Designing a nanobody against a Strongyloidea triacylglycerol lipase

How can a binder grip a surface where oily side chains and prolines lie beside charged groups? Covering the former releases ordered water, while burying the latter costs energy unless they find partners. This site on a Strongyloidea triacylglycerol lipase poses that problem to a 124-residue nanobody.

Target sequence: MLPSFALFSLLTFAGADFSPSFNAFLAGTYGKAFADRMARRDIGGHGSFGGGDHQEGFRTSCTTSRNIGARHHKHSRENGWKESEVYATTYGDGGKTPAPLVDMKCDYVKQVRWLIQAVAEFTKRRVDVIGYSMGSPVARKAILGGRCVDTGEALGPRLTALIDTFVSVAGANHGSFLCLVPFPGACNLINGLSCHSQFILNINKRQRYEGLHIYSIYSPQDDKVGHRNACGELTSSIAGSDQEFQVKMPK

Starting nanobody: QVQLQESGGGLVQAGGSLRLSCTVSGRTDGIIFMGWFRQAAGKGREFVAAMFVKDGETYHTDSVKGRFTISKDSAKNTMYLQMNSLKPEDTAVYYCAHLRVRYSGDGVKATVNWGQGTQVTVSS

A model of the two together, with the target as the first chain:
């Protein structure tokens, strides 16, 4: 048996993992191989974390990032969230590939899509989804469904009915101003953050699919995704959102 | 007002080494990305190597990984590309580029600056 819950005072850095009950649910429902893939044990401390026994009255949130670690744990606890209320996963390699070389692969979209479905099934509730930076367009595509733009693989129908609230935080929803430089990964025209990529065009063709309530939070001083993309559009805006919030760059 | 000047190109035999330099004149604040691109005759401009200034993270295209190293000397406002084990396929005009940002009340605005290029020729 596990040191994983012994690791929550060690939570700041000790291995990431889902709760024992969520891991048991994943393994029992989808098999051990799937549970291991969702937990991202392959990348150690940057792997997935969160969950617990579901309880009535608690909201359930999924968050996604290219690199999730102890800082996301600390931020969640400092904002009053319990680990049973938060599920987090890492798409990709946990930050080993530099951001300018990372594109929005079908496998990443599938990872997020599977997490949303599994959490909704485990908790028997609609989930809140929080997408950070590139994680926002990836999560939007995971909810939208249809086909992956890079592989043509079918994702399935929209997951809109499973989502209560979608929040984009510094999201690259219209691409990134970094694509003034022609990075071959992050700025390619298929599944990159170019304002003309098939991925970016695909997720912005429809409105209101991200959930019942849709918000975007961003800073005009964001020096990663920028305020406006290479085409002059507001980078983090989501057309049809319920509200968008500009905040000062945190210090 | 911001200008980039490459130097260090030239003719070298296969297996040899060169060190390219890219010096910024003018303002150096707000540079968030530094990188090298190259263009062989009849080809498009190709990414070679880059550095994200904030965290010092570097990255290289696969064909140069292990042979080329990007670095900087902030005191001299200079970025370097150390090119080792050069191959004839590395023959190209090499360009440096900087992505600069400016913060204002209206938000961040970005510009890219390119150098004029320096020729690297690798003879077999």
């Amino acid at each position: 048996m596990l040191p994983s819950f012994a690791l929550f005072s060690l939570l700041t850095f000790a291995g990431a993992d889902f709760s024992p009950s969520f891991n048991a649910f994943l393994a029992g429902t989808y098999g051990k191989a799937f549970a291991d893939r969702m937990a991202r044990r392959d990348i150690g401390g940057h792997g997935s974390f969160g969950g617990g026994d579901h309880q009535e009255g608690f909201r359930t949130s999924c968050t996604t990032s290219r690199n999730i670690g102890a800082r996301h744990h600390k931020h969640s606890r400092e904002n009053g969230w319990k680990e049973s209320e938060v599920y987090a996963t890492t798409y990709g390699d946990g930050g080993k590939t530099p951001a300018p070389l990372v594109d929005m692969k079908c496998d990443y979209v599938k990872q997020v899509r599977w997490l949303i479905q599994a959490v909704a099934e485990f908790t028997k509730r609609r989930v809140d989804v929080i997408g950070y930076s590139m994680g926002s367009p990836v999560a939007r595509k995971a909810i939208l469904g249809g086909r992956c733009v890079d592989t043509g693989e079918a994702l399935g129908p929209r997951l809109t009915a499973l989502i209560d609230t979608f929040v984009s935080v510094a999201g690259a929803n219209h691409g990134s101003f970094l694509c003034l430089v022609p990075f071959p990964g992050a700025c390619n025209l298929i599944n990159g953050l170019s304002c003309h990529s098939q991925f970016i065009l695909n997720i912005n063709k429809r409105q209101r699919y991200e959930g019942l309530h849709i918000y975007s939070i961003y800073s005009p001083q964001d020096d990663k995704v920028g305020h406006r993309n290479a085409c002059g559009e507001l980078t983090s805006s989501i057309a049809g959102s319920d509200q968008e919030f500009q905040v000062k760059m945190p210090k | 007002q911001v200008q980039l000047q490459e130097s260090g190109g030239g003719l070298v035999q296969a297996g040899g080494s060169l060190r390219l330099s890219c010096t910024v004149s003018g303002r150096t604040d707000g540079i968030i990305f530094m990188g090298w691109f190259r263009q062989a005759a009849g080809k498009g401009r190709e990414f070679v190597a880059a550095m994200f200034v904030k965290d010092g993270e570097t990255y290289h295209t696969d064909s140069v990984k292990g042979r080329f190293t990007i670095s900087k000397d902030s005191a001299k406002n200079t970025m370097y590309l150390q090119m080792n084990s050069l191959k004839p396929e590395d023959t190209a005009v090499y360009y440096c580029a900087h992505l600069r940002v400016r913060y204002s009340g209206d938000g961040v605005k970005a510009t890219v600056n390119w150098g004029q290029g320096t020729q690297v020729t690798v003879s077999s």

All structures and binding effects here are computed predictions, with nothing measured experimentally. Numbering runs sequentially along each chain rather than by an antibody scheme. Changes always refer to the binder, and each candidate is made from and compared with the baseline, the best design so far.

1. Problem: In CDR2, A50 grazes target F183 and K54 has no stable contact. Might A50L/K54H be expected to bind more poorly? Solution: Yes, poorer binding is expected. No reliable pose emerges, so contacts cannot show which change is responsible.

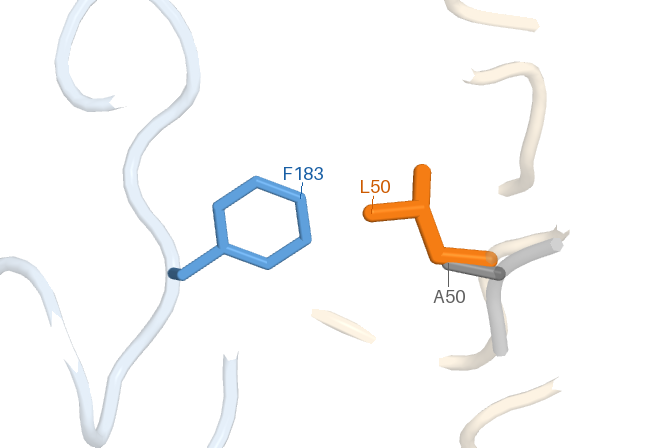
A50L near target F183, overlaid on the baseline pose, with the old side chain gray, the new one orange and target residues blue. Here and below, any dashes link polar atoms that lie close in one sampled model; the text follows the consensus of the predictions, so the two can differ.

2. Problem: Y103 in CDR3 rests against target D223 and hydrogen-bonds to it. Should Y103S be prioritized when choosing binders to make? Solution: No, predicted binding falls. The pose is uncertain, but serine may be too short to replace tyrosine's interactions.

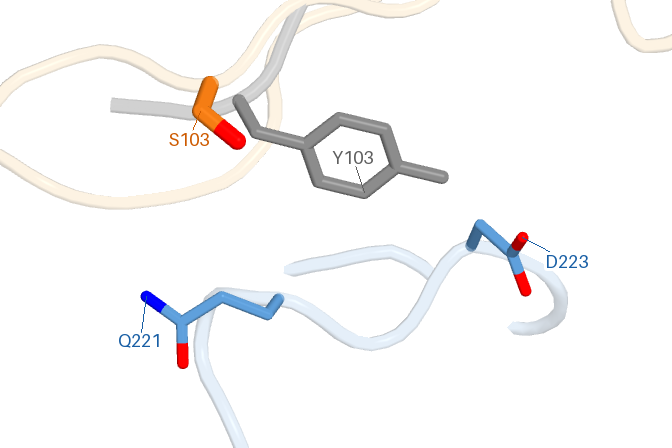
Y103S beside target Q221 and D223.

3. Problem: E57 in CDR2 has no lasting target contact. Would E57F be worth keeping? Solution: No, modelled binding declines. The candidate cannot be placed reliably, leaving the cause unexplained.

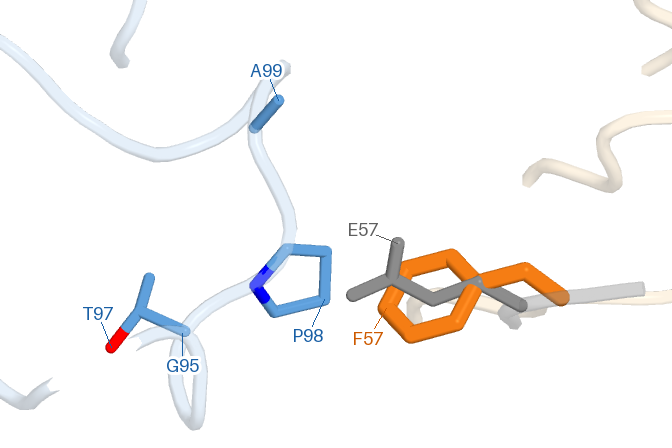
E57F overlaid on the baseline pose, near target G95, T97, P98 and A99.

4. Problem: F33 in CDR1 lies against target V181 and F183. Does F33R favor binding or disfavor it? Solution: It is predicted to disfavor it. No dependable pose is found, though a charge would plausibly be costly between these nonpolar groups.

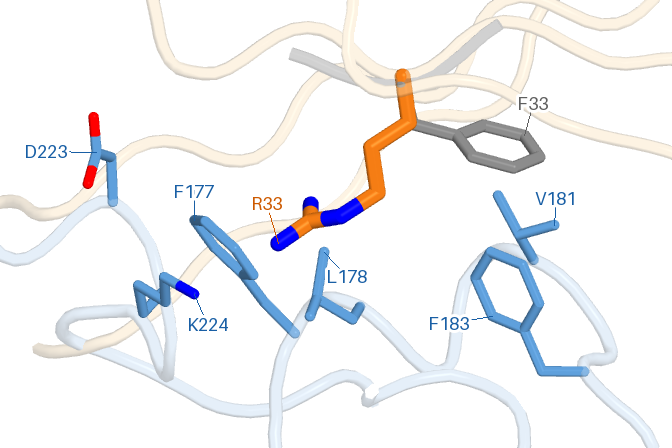
F33R overlaid on the baseline pose, with target residues including V181, F183 and D223.

5. Problem: A110 in CDR3 touches target F177. What happens to binding with A110P? Solution: Predicted binding improves greatly, and this becomes the baseline. Proline keeps target F177 and adds L180, although binder L99 loses target V181. The ring probably covers more nonpolar surface and may also stiffen the loop.

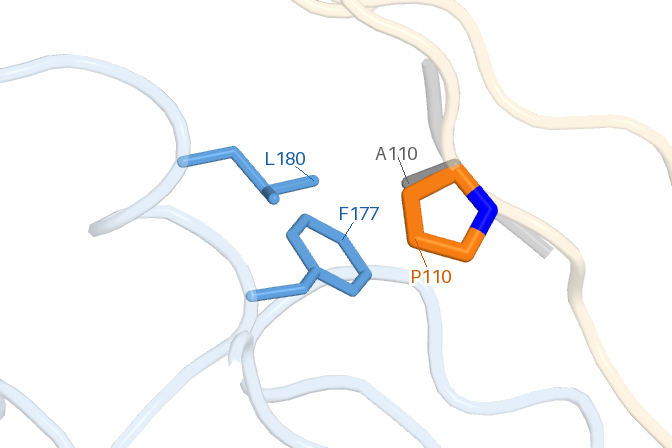
A110P beside target F177 and L180.

6. Problem: Y59 in CDR2 now contacts only target P98, and G105 in CDR3 brushes target Q221. Might Y59F/G105D bind more poorly? Solution: No, it is expected to bind better, and both changes carry forward. F59 meets target P98, P100, L101 and F183, binder W114 gains target V181, and D105 has no stable partner. Losing the hydroxyl may let the ring settle into this oily patch, but neither change is tested alone.

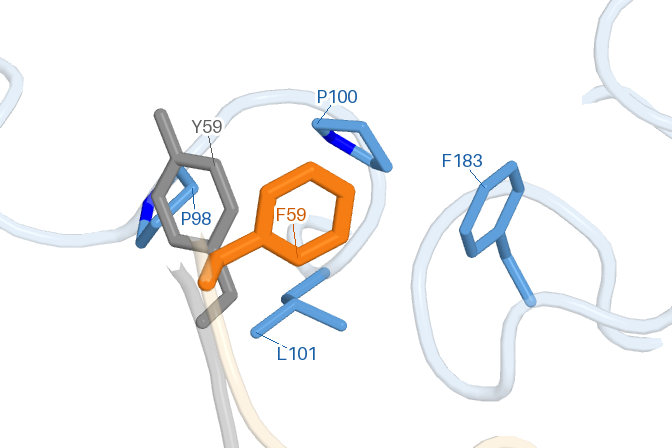
Y59F among target P98, P100, L101 and F183.

7. Problem: I32 in CDR1 touches target D223; F33 meets target L178, V181 and F183; and P110 meets target F177 and L180. Does I32N/F33W/P110W deserve priority? Solution: No, predicted binding falls sharply. There is no trustworthy pose. Two tryptophans may crowd the interface, and the helpful proline is gone.

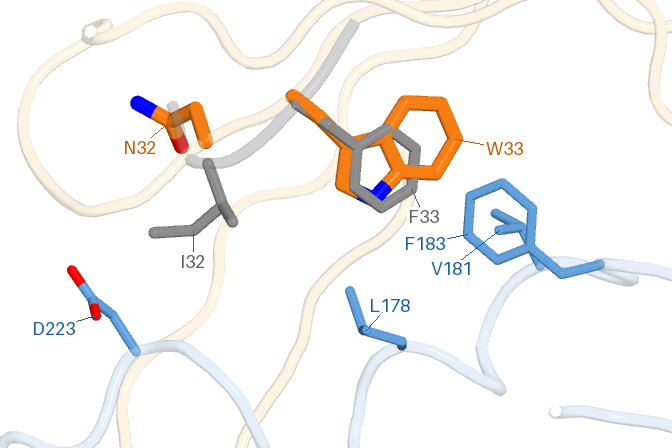
F33W and I32N overlaid on the baseline pose, near target L178, V181, F183 and D223.

8. Problem: I32 touches target D223, and A50 grazes target F183. V108 in CDR3 contacts target F177 and Q221, with a backbone hydrogen bond to P220. If adopted, would I32K/A50S/V108H be worth keeping? Solution: No, computed binding declines. K32 reaches target F177 and D223, S50 still grazes target F183, and H108 trades valine's contacts for target H227. Despite gains elsewhere, binder F59 loses target L101 and F183, and binder D106 loses its hydrogen bond to target H227. These losses may outweigh the gains.

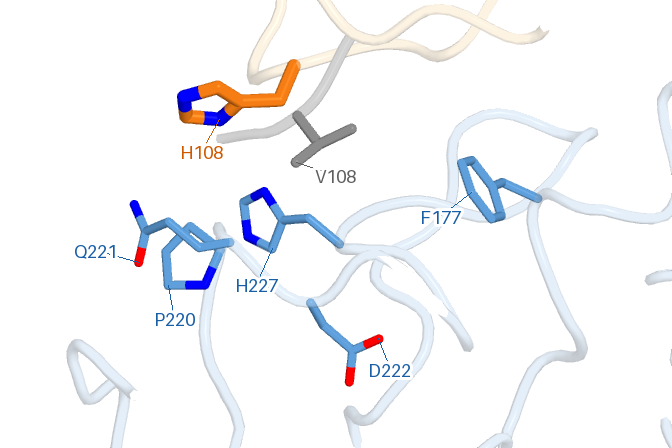
V108H with target F177, P220, Q221, D222 and H227.

9. Problem: F33 covers target L178, V181 and F183, while L99 in CDR3 touches target F177. Does F33Y/L99W favor binding or disfavor it? Solution: Neither, the prediction suggests, so the baseline stays. Y33 exchanges target V181 for P100. W99 contacts target F177, L178 and V181 and hydrogen-bonds to the L178 backbone. Contacts lost by binder I32 and F52 may offset these additions.

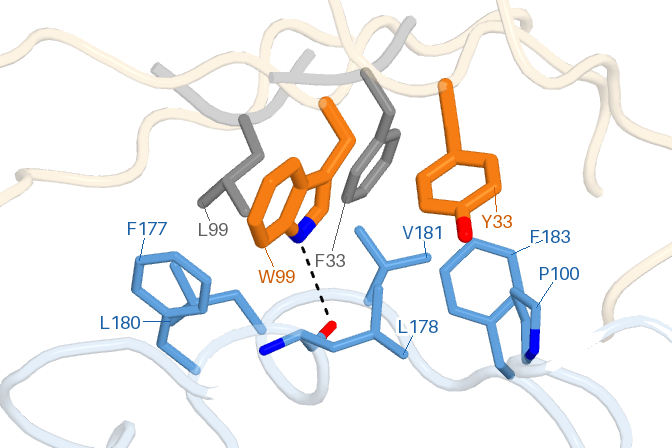
F33Y and L99W with target P100, F177, L178, L180, V181 and F183.

10. Problem: F33 and L99 have those same baseline partners, and D55 in CDR2 has no consistent one. What happens with F33W/D55G/L99I? Solution: Binding is predicted to deteriorate. W33 meets target P100 and L178 but leaves V181 and F183, I99 meets target F177, L178 and V181, and G55 stays unengaged. Losing target F183 may matter, though the three changes cannot be separated.

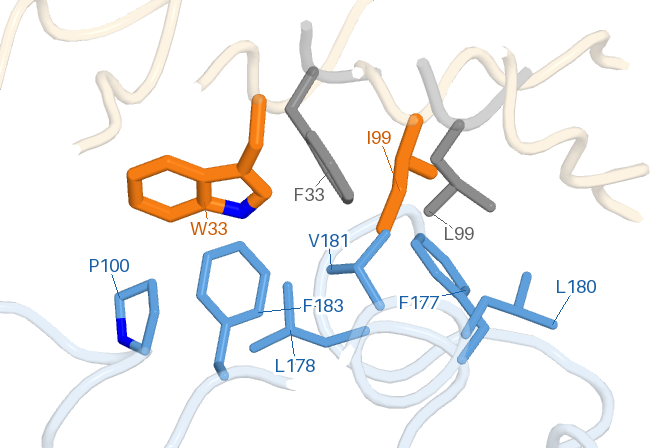
F33W and L99I with target P100, F177, L178, L180, V181 and F183.

11. Problem: F59 sits against target P98, P100, L101 and F183. Might F59R bind more poorly? Solution: Yes, much poorer binding is expected. Arginine retains only target P98 and L101, and binder W114 loses target V181. A flexible, charged chain seems a poor substitute for a ring on this nonpolar patch.

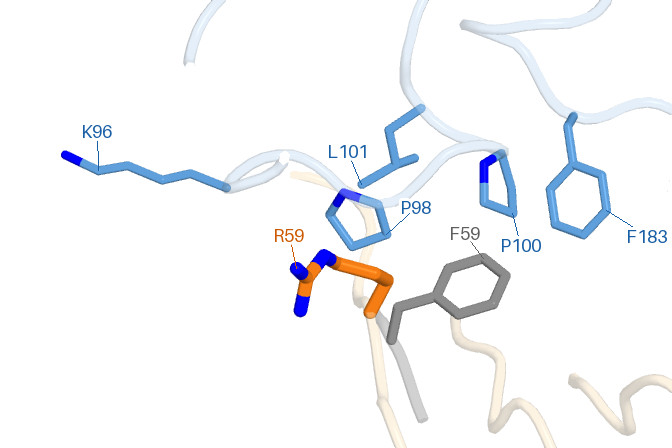
F59R with target K96, P98, P100, L101 and F183.

12. Problem: D55 lacks a stable contact, and Y103 now leans on target Q221. Should D55F/Y103G be prioritized? Solution: No, predicted binding drops steeply. Neither new residue engages the target, and binder W114 loses target V181. Given candidate 2, removing tyrosine is a likely contributor, and glycine may also loosen CDR3.

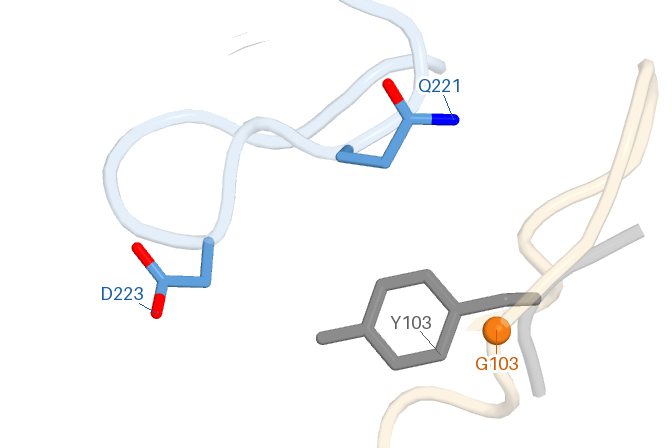
Y103G beside target Q221 and D223.

13. Problem: F59 spans target P98, P100, L101 and F183, while P110 touches target F177 and L180. Would F59L/P110A be worth adopting? Solution: No, modelled binding declines greatly. L59 misses target F183, and A110 misses target L180. Undoing candidate 5 probably hurts, while leucine's share is unknown.

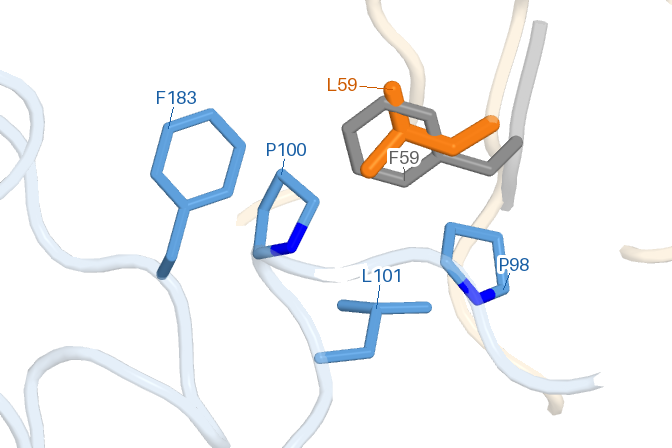
F59L among target P98, P100, L101 and F183.

14. Problem: L99 rests on target F177. Does L99A favor binding or disfavor it? Solution: It strongly disfavors predicted binding. Alanine holds no lasting contact, and binder W114 loses target V181. The shorter side chain probably leaves a gap in the hydrophobic interface.

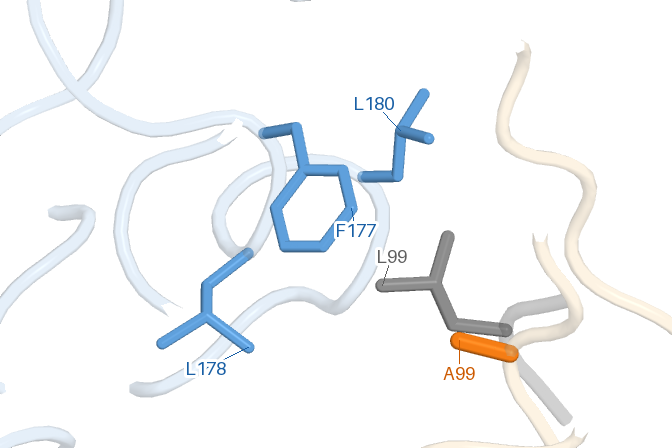
L99A near target F177, L178 and L180.

15. Problem: F33 contacts target L178, V181 and F183. In CDR3, V101 touches target F177 and T111 has no stable partner. What happens with F33L/V101L/T111I? Solution: Predicted binding improves, and all three changes enter the baseline. L33 keeps only target F183, binder L101 reaches target F177 and D223, and I111 skims target L180. Binder P110 gains target R228, although binder D106 loses its hydrogen bond to target H227. The loops may fit better overall, but no single change can take credit.

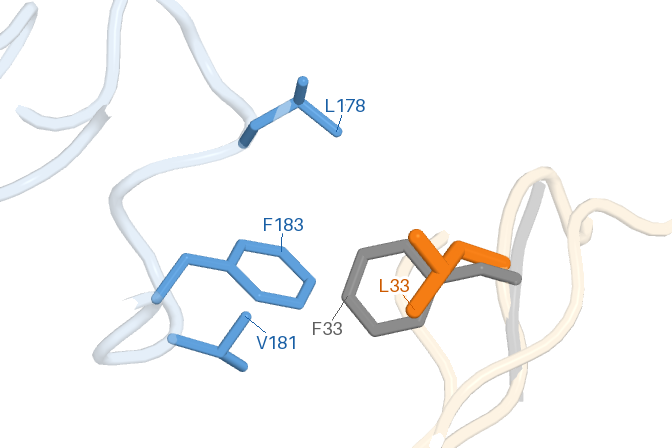
F33L beside target L178, V181 and F183.

16. Problem: L99 now contacts target F177, L178 and L180. Might L99P bind more poorly? Solution: Yes, far poorer binding is expected. Proline keeps those partners and adds target V181, so contacts do not explain the result. Its restricted backbone and missing amide hydrogen may strain the base of CDR3.

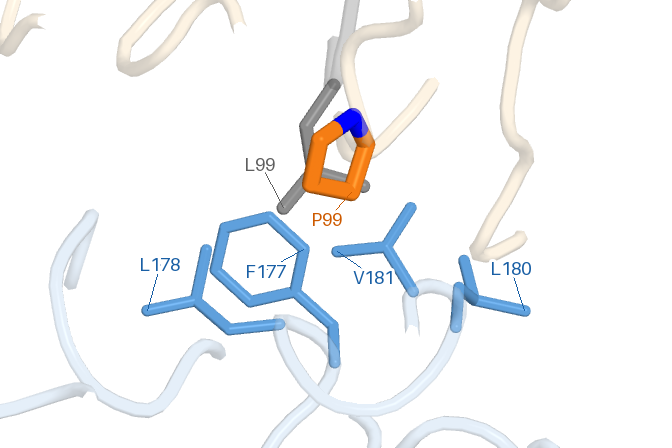
L99P with target F177, L178, L180 and V181.

17. Problem: In CDR3, G107 has no consistent contact, I111 skims target L180, and V112 rests against that same residue. Should G107T/I111W/V112L be prioritized? Solution: No, computed binding falls. T107 brushes target P220, Q221 and H227, W111 finds no stable partner, and L112 adds target V181. Binder V108 gains a backbone hydrogen bond to target P220, but binder I32 and L99 lose target F177 and binder P110 loses target R228. The extra bulk may displace the loop.

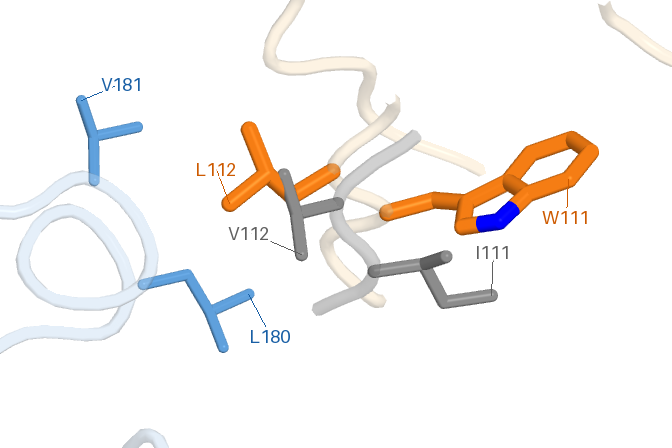
V112L and I111W near target L180 and V181.

The best design overall is candidate 15, which carries F33L/Y59F/V101L/G105D/A110P/T111I. It is predicted to bind far better than the start, and its interface is modelled with confidence.

Final nanobody: QVQLQESGGGLVQAGGSLRLSCTVSGRTDGIILMGWFRQAAGKGREFVAAMFVKDGETFHTDSVKGRFTISKDSAKNTMYLQMNSLKPEDTAVYYCAHLRLRYSDDGVKPIVNWGQGTQVTVSS

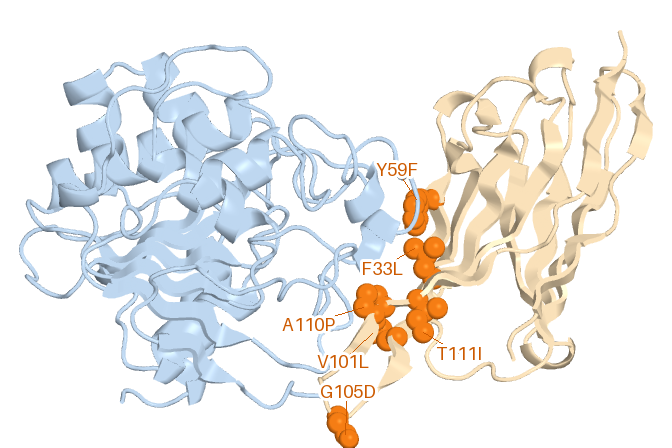
The final complex, with the target pale blue, the binder pale orange and side chains that differ from the start as orange spheres.

For this target, the predictions favor well-fitted nonpolar coverage. Binder I32, L99, L101 and P110 gather around target F177, while binder L33, F37, F47 and F59 surround target F183. Binder W114 covers target V181 and P182, though it and the other framework aromatics are not varied.

The clearest preferences are proline at binder position 110, phenylalanine at 59 and a substantial hydrophobic side chain such as leucine at 99. Position 33 appears to accept leucine or phenylalanine, and leucine at 101 is supported only in combination. Tyrosine at 103 seems worth retaining, although it is not among the final contacts. The predictions argue against arginine at 33 or 59, alanine or proline at 99, and small residues at 103. They also give no reason to add bulk where a side chain has little or no contact with the target.